# A nanobody against UPF0102 protein HMPREF9020_01463

The nanobody covers a largely helical surface, with adjoining loops and a little strand, on UPF0102 protein HMPREF9020_01463 from Scardovia. All structures and binding outcomes here are computed, not measured.

Target: MSQTHVLKPLQGLWESKPHKDCLQPVASMTAKELGAYGETIACSYLERNGYRIIDRNWSCRYGELDIVALAPPTVAQPRRRLIIAEVKTRRSMLFGTPMEAITPQKLERMRRASFLWRDAHPAEGKRQTRFDAIAIDFEDSLKPTISHVKGI

Starting nanobody: EVQLVESGGGVVQPGRSLRLSCAASGFKIRDSMNHWVRQAPGKGLEWIGNILWGMITVYNPSLKSLVTISRDDSTNTLYLQMNSLRAEDTAIYYCARTLDFLDTESESADDYWGKGTLVTVSS

Predicted starting complex, target first:
Amino acid sequence: MSQTHVLKPLQGLWESKPHKDCLQPVASMTAKELGAYGETIACSYLERNGYRIIDRNWSCRYGELDIVALAPPTVAQPRRRLIIAEVKTRRSMLFGTPMEAITPQKLERMRRASFLWRDAHPAEGKRQTRFDAIAIDFEDSLKPTISHVKGI
Amino acid sequence: EVQLVESGGGVVQPGRSLRLSCAASGFKIRDSMNHWVRQAPGKGLEWIGNILWGMITVYNPSLKSLVTISRDDSTNTLYLQMNSLRAEDTAIYYCARTLDFLDTESESADDYWGKGTLVTVSS
């Protein structure tokens, strides 16, 4: 017998029925805390999918690189590529899509920051580089939606 | 069949500690996003925190100093350690599973929840 339980309080102890729409883990978070939470989820997603995180929140004069990682090797690509991933985290239910496009201006800043990162990390700096976007969307449930666009 | 069973609740004196357990079956907790949530009498749900792949924990900022979430992958069990308990910690405590990090597109639309375990902090 399989039993998936919708949230139910113990009978007779509580005056109100809980509703999962009122349970948003991010509701009390500042914008900074929400961004950090989203990045943590993105890193867990990447690591469970075979990526190796090698830097986070690396800053330079062009801005910040959210995640620098090595992609899992594949038969076609046995040498791991360098991945620079931008993380977008949203709490609002006001948007129509799970992910907004990264502007050409933002992508250009990412490219410039990546050159500085690669120069500062010569062991990894010669790897083929791919820019990714990861969207973490906290609508009205505990379960975030994760969207991963490879090569932006 | 996903199942989550909380245990370890009961009556406890203020100032004491208590450890709750959540036994999971039908999935591996190490691959999932797993949460603790509580509901005090007459109140809405309050998220306590979760544990992610790699043993990474995230806490409700208002409760961070009071609780510790951990898990044992060999027994597929999630834990909530609560210290210096207060009367306001009286609540039903639930565990929940929301996300499989390997299969984010084909997971069920809904969260999976246990039936809860009651903690009463009373002298």
């Amino acid at each position: 017998m399989s039993q998936t339980h919708v949230l139910k309080p113990l009978q007779g102890l509580w005056e109100s029925k809980p509703h999962k729409d009122c349970l948003q883990p991010v509701a009390s978070m500042t914008a900074k805390e929400l961004g950090a939470y989203g990045e943590t989820i993105a890193c867990s997603y990447l690591e469970r999918n075979g990526y190796r995180i090698i830097d986070r929140n690396w800053s330079c004069r062009y801005g910040e690189l959210d995640i620098v990682a090595l992609a899992p090797p594949t038969v076609a690509q046995p040498r791991r590529r360098l991945i620079i991933a931008e993380v977008k985290t949203r709490r609002s239910m006001l948007f129509g899509t799970p992910m907004e496009a990264i502007t050409p201006q933002k992508l250009e800043r990412m490219r410039r920051a990546s050159f500085l990162w690669r120069d500062a990390h010569p062991a990894e700096g010669k790897r083929q580089t791919r820019f990714d976007a990861i969207a973490i969307d906290f609508e009205d449930s505990l379960k975030p939606t994760i969207s991963h666009v490879k090569g932006i | 069949e996903v199942q989550l069973v909380e245990s370890g609740g009961g009556v406890v004196q203020p100032g004491r500690s208590l450890r709750l357990s959540c036994a999971a079956s039908g999935f591996k907790i190490r691959d999932s996003m797993n949460h603790w949530v509580r509901q005090a009498p007459g109140k809405g749900l309050e998220w306590i925190g979760n544990i992610l792949w790699g043993m990474i924990t995230v806490y409700n900022p208002s409760l961070k100093s009071l609780v510790t979430i951990s898990r044992d992958d060999s027994t597929n069990t999630l834990y909530l350690q609560m210290n210096s308990l207060r009367a306001e910690d009286t609540a039903i405590y639930y565990c929940a599973r929301t996300l499989d990090f390997l299969d984010t597109e084909s997971e069920s639309a809904d969260d999976y929840w246990g039936k809860g375990t009651l903690v009463t902090v009373s002298s």

Numbering runs sequentially along each chain, without an antibody scheme. Each mutant is compared with the parent sequence, the best design so far.

## CDR3 and its CDR2 neighbour

Binder Leu99 rests against target Lys143 and Pro144. Should L99Y be prioritized when choosing binders to make?

Result: There is no particular reason to, as predicted binding is about unchanged, and Leu99 stays. Tyr99 meets target Ile146 instead, perhaps an even trade of contacts.

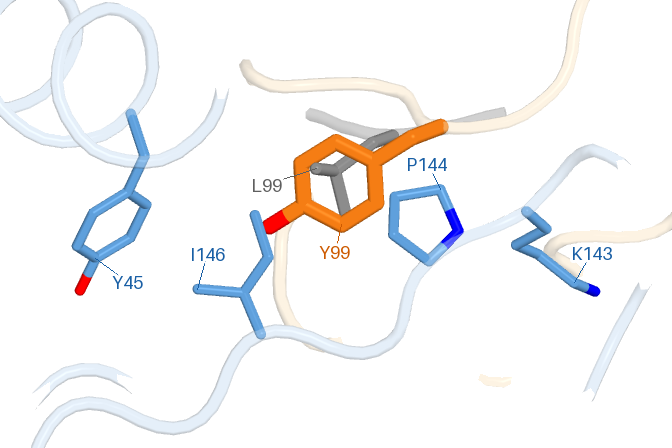
L99Y, with the old side chain gray, the new one orange, and target Tyr45, Lys143, Pro144 and Ile146 blue. These views use one predicted model apiece and draw its polar contacts as dashes; only those that persist from model to model count as bonds in the text.

Binder Leu102 lies against target Arg48, while binder Glu107 has no lasting contact. What happens to binding with L102K+E107S?

Result: Predicted binding improves, and this becomes the parent sequence. Lys102 stays against Arg48 despite their like charges, and Ser107 remains free. The nanobody shifts, bringing its Pro61 onto target Met29 and Glu33. That may explain the gain, but neither mutation can be credited alone.

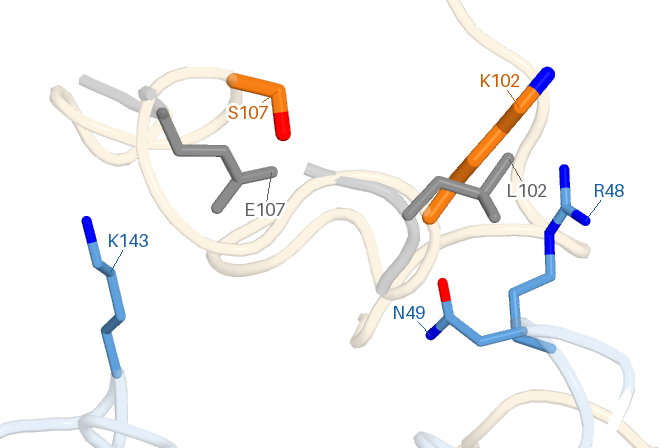
L102K+E107S with target Arg48, Asn49 and Lys143.

Binder Trp53 makes a backbone hydrogen bond with target Ser44 and covers Glu47 and Arg48, the arginine that binder Lys102 also touches. Does W53D+K102A bind more tightly or more loosely?

Result: More loosely, by prediction, so it is dropped. Asp53 loses those contacts and sits near Glu47, where like charges probably repel, and Ala102 only grazes Arg48. The nanobody moves, and its Trp47, Leu52 and Pro61 lose contacts too.

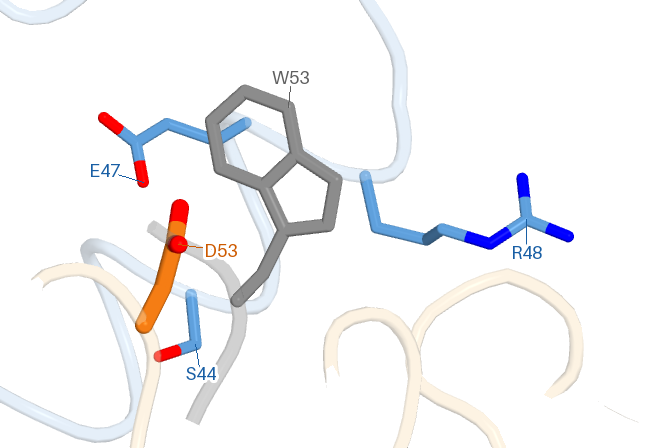
W53D with target Ser44, Glu47 and Arg48.

Binder Ala109 brushes target Lys20 and Lys143, and binder Asp111 forms a salt bridge with Lys20. Would A109N+D111V be expected to raise or lower binding?

Result: It is expected to lower it, and the parent sequence stands. Asn109 finds no stable partner, and Val111 merely skims target Leu142 and Lys143. The lost salt bridge may matter, but the pose also changes, rearranging CDR2 contacts and separating binder Pro61 from target Met29.

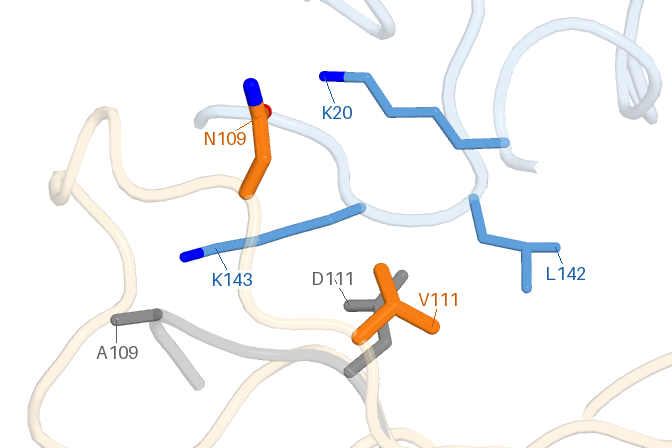
A109N+D111V with target Lys20, Leu142 and Lys143.

Binder Trp53 still meets target Ser44, Glu47 and Arg48, and binder Asp111 pairs with target Lys20. Is W53Y+D111T going to bind worse?

Result: No, it is predicted to bind better, and both mutations are kept. Tyr53 preserves the tryptophan's contacts with a smaller ring, while Thr111 lightly touches target Lys143. The Lys20 salt bridge therefore seems dispensable, though the contacts do not explain the gain.

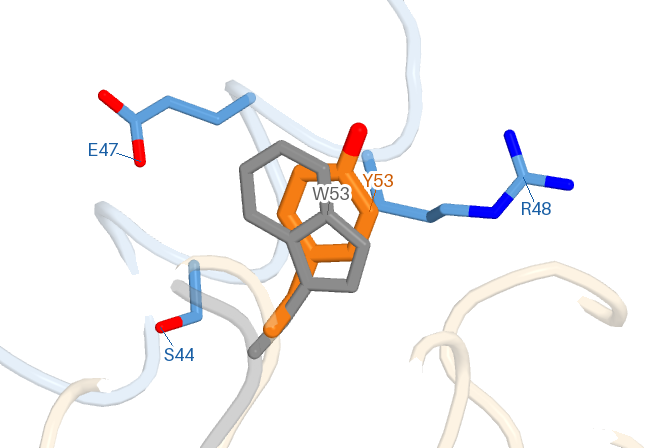
W53Y with target Ser44, Glu47 and Arg48.

## The middle and base of CDR3

Binder Lys102 and Thr104 lean on target Arg48 and Tyr45, respectively. Is K102L+T104P an improvement or a regression?

Result: A large predicted regression, and it is discarded. The mutant cannot be placed reliably on the target. Since the starting design accommodates Leu102, suspicion falls on proline restricting the loop's backbone, although it is not tested alone.

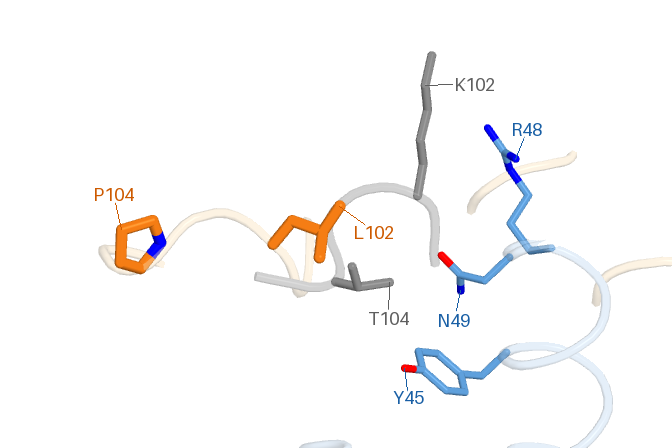
K102L+T104P laid onto the parent's pose, with target Tyr45, Arg48 and Asn49.

Binder Thr98 sits against target Leu142 and Lys143. Does T98V deserve priority?

Result: Yes, predicted binding rises, and Val98 joins the parent sequence. It touches the same residues. Valine is shaped like threonine but replaces the hydroxyl with a methyl, which probably suits the leucine and the nonpolar stem of the lysine.

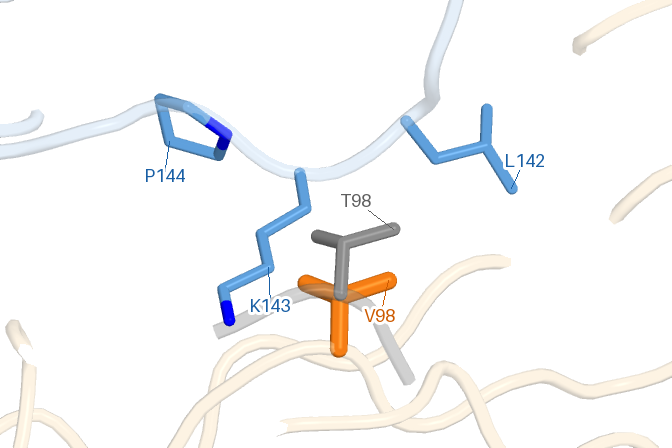
T98V with target Leu142, Lys143 and Pro144.

## Across the three CDRs

Binder Leu52 nestles against Thr40, Ile41 and Ser44 on a target helix, while binder Ser106 has no regular partner. What does L52Y+S106F do to binding?

Result: Computed binding deteriorates sharply, and neither mutation is kept. No dependable pose emerges. Tyrosine may fit poorly against the helix, though Phe106 could also disturb CDR3.

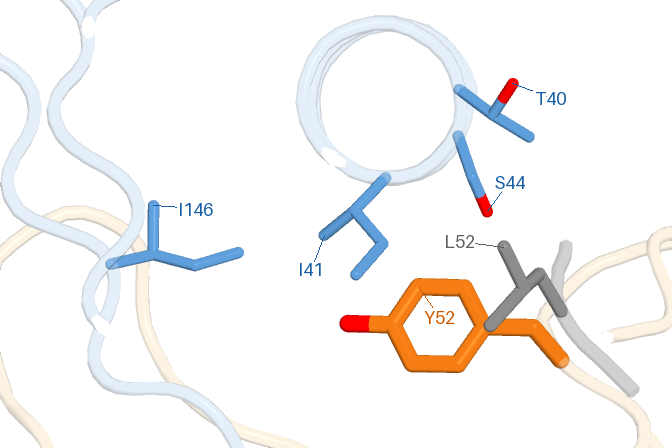
L52Y with target Thr40, Ile41, Ser44 and Ile146.

Binder His35 touches target Leu142 and hydrogen-bonds to its backbone, while binder Leu52 spans target Thr40, Ile41 and Ser44. Does H35Y+L52I tighten or loosen binding?

Result: It is predicted to loosen it greatly and is set aside. Tyr35 retains the histidine's contacts and adds target Pro25, but Ile52 keeps only Thr40. Isoleucine branches closer to the backbone and may miss the helix surface that leucine reaches, although the bulkier Tyr35 could share the blame.

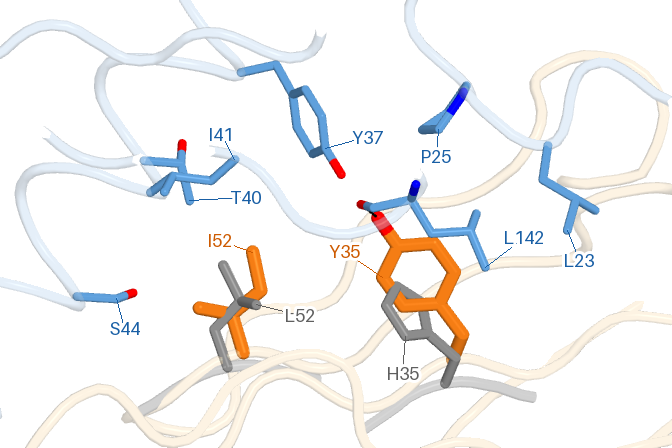
H35Y+L52I with target residues including Pro25, Thr40, Ile41, Ser44 and Leu142.

Binder Ala109 now just grazes target Lys143. Would A109N alone raise or lower binding?

Result: Neither, as modelled binding stays about level, and Ala109 remains. The pose shifts and Asn109 gains a backbone hydrogen bond with Lys143, without evident benefit. This suggests that Val111 contributes to the loss in A109N+D111V, though the parent sequences differ.

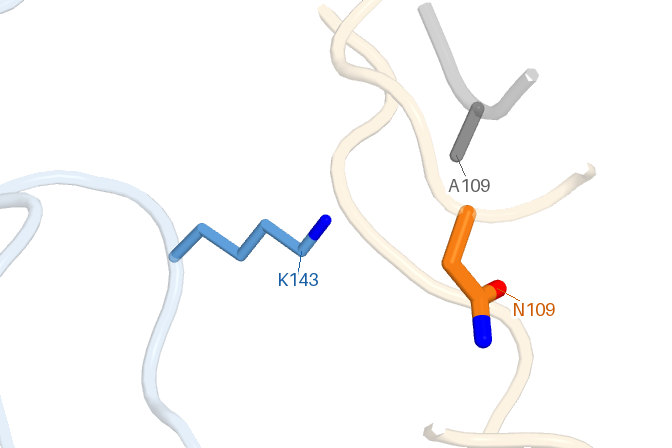
A109N with target Lys143.

Binder Tyr53 engages target Ser44, Glu47 and Arg48, and binder Thr104 touches target Tyr45. Will Y53K+T104S bind worse?

Result: Yes, far worse by prediction, so it is rejected. Without a trustworthy pose, the cause is uncertain. Lysine removes an aromatic face and could bring positive charge near Arg48, while serine lacks a methyl that may help against Tyr45.

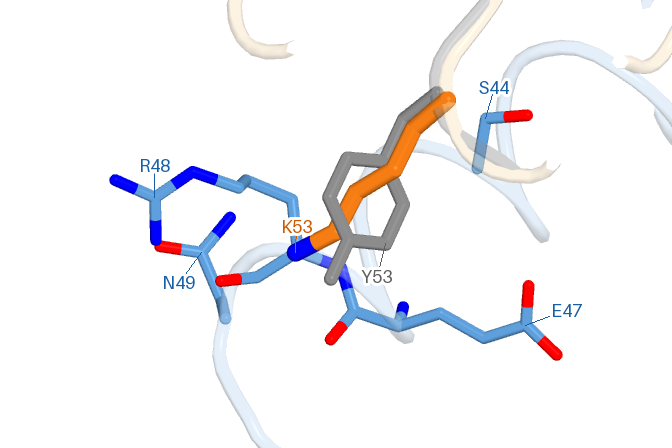
Y53K laid onto the parent's pose, with target Ser44, Glu47, Arg48 and Asn49.

Binder Val98 contacts target Leu142 and Lys143, and binder Ala109 skims the latter. Is V98I+A109V a step forward or back?

Result: A step back in predicted binding, leaving the parent sequence in place. Ile98 keeps the same partners, and Val109 makes a backbone hydrogen bond with Lys143. Binder Asp100 gains a salt bridge to target Arg48, and binder Asp103 bonds with target Tyr45 and Lys150. These added contacts do not explain the loss; the larger side chains may strain the loop.

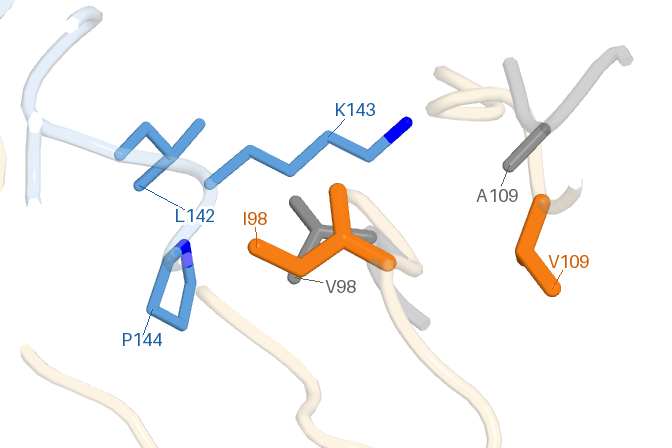
V98I+A109V with target Leu142, Lys143 and Pro144.

Binder Lys102 adjoins target Arg48, and binder Thr104 rests on target Tyr45. Should K102Y+T104I be prioritized?

Result: No, predicted binding falls steeply, and it is not carried forward. The model settles on no convincing pose. Proline, serine and isoleucine at binder position 104 all accompany large losses, suggesting that threonine supports the loop's shape, but each comes with a second mutation.

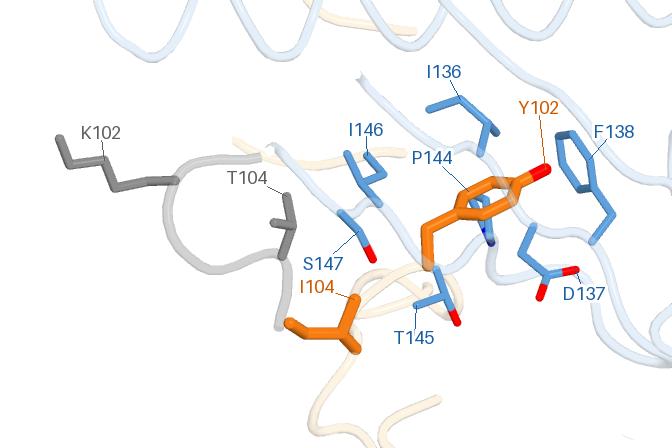
K102Y+T104I laid onto the parent's pose, with target residues including Phe138, Pro144 and Ile146.

## CDR2 around target Tyr37

Binder Asn50 hydrogen-bonds to target Tyr37. What happens when the binder carries N50S?

Result: Modelled binding deteriorates, so Asn50 stays. Ser50 scarcely reaches Tyr37 and is probably too short to keep the bond. A contact gained between binder Leu118 and target Trp14 does not appear to compensate.

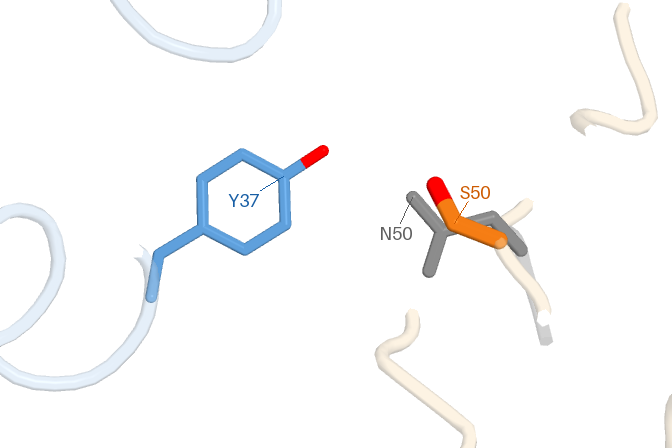
N50S with target Tyr37.

Binder Val58 also lies against target Tyr37. Does V58F bind more tightly or more loosely than the parent sequence?

Result: Neither, as it is predicted to bind about as well, and Val58 is retained. Phe58 keeps Tyr37 and also reaches target Thr40, so there seems to be room for a ring but little reward.

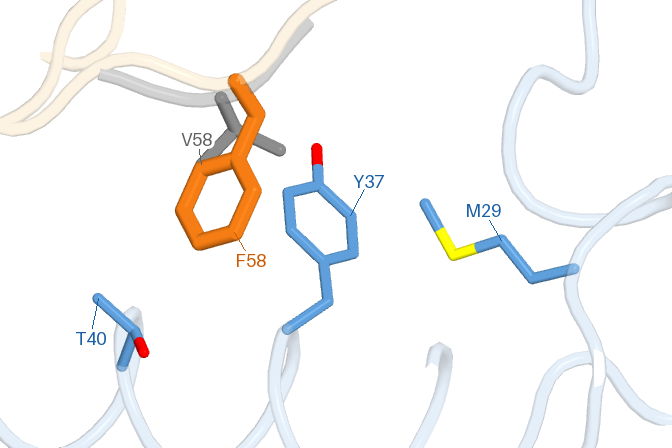
V58F with target Met29, Tyr37 and Thr40.

## The whole interface

The best design carries W53Y+T98V+L102K+E107S+D111T. It is predicted to bind far better than the starting nanobody, with moderate confidence in its modelled interface.

Final nanobody: EVQLVESGGGVVQPGRSLRLSCAASGFKIRDSMNHWVRQAPGKGLEWIGNILYGMITVYNPSLKSLVTISRDDSTNTLYLQMNSLRAEDTAIYYCARVLDFKDTESSSADTYWGKGTLVTVSS

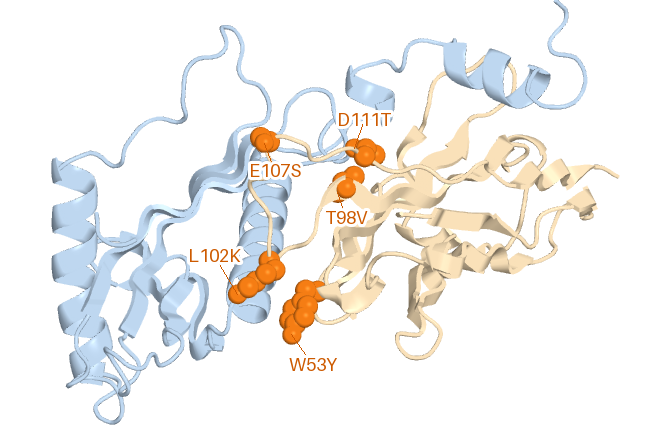
The final complex, with the target pale blue, the binder pale orange, and side chains that differ from the start as orange spheres.

Along the target helix bearing Tyr37 and Arg48, the predictions favor a hydrogen-bonding asparagine at binder position 50 and, judging from paired mutations, leucine at 52, an uncharged aromatic at 53 and threonine at 104. Binder Asp31 forms a salt bridge with Arg48 and binder Phe101 lies along the same helix, though neither is varied.

At the target loop from Leu142 to Pro144, they favor a compact nonpolar valine at binder position 98, the only gain traced to a single mutation. Binder His35 bonds to this loop's backbone, and framework residues Val37, Trp47 and Trp113 surround its leucine. Binder positions 58 and 99 tolerate aromatic rings without improving.

The predictions also favor keeping binder Lys102 with Ser107, and Tyr53 with Thr111. They argue against shortening binder residue 50 and, less directly, against charge at 53, replacements at 52 or 104, and enlarging 98 and 109 together. Extra contacts alone do not ensure better predicted binding on this surface.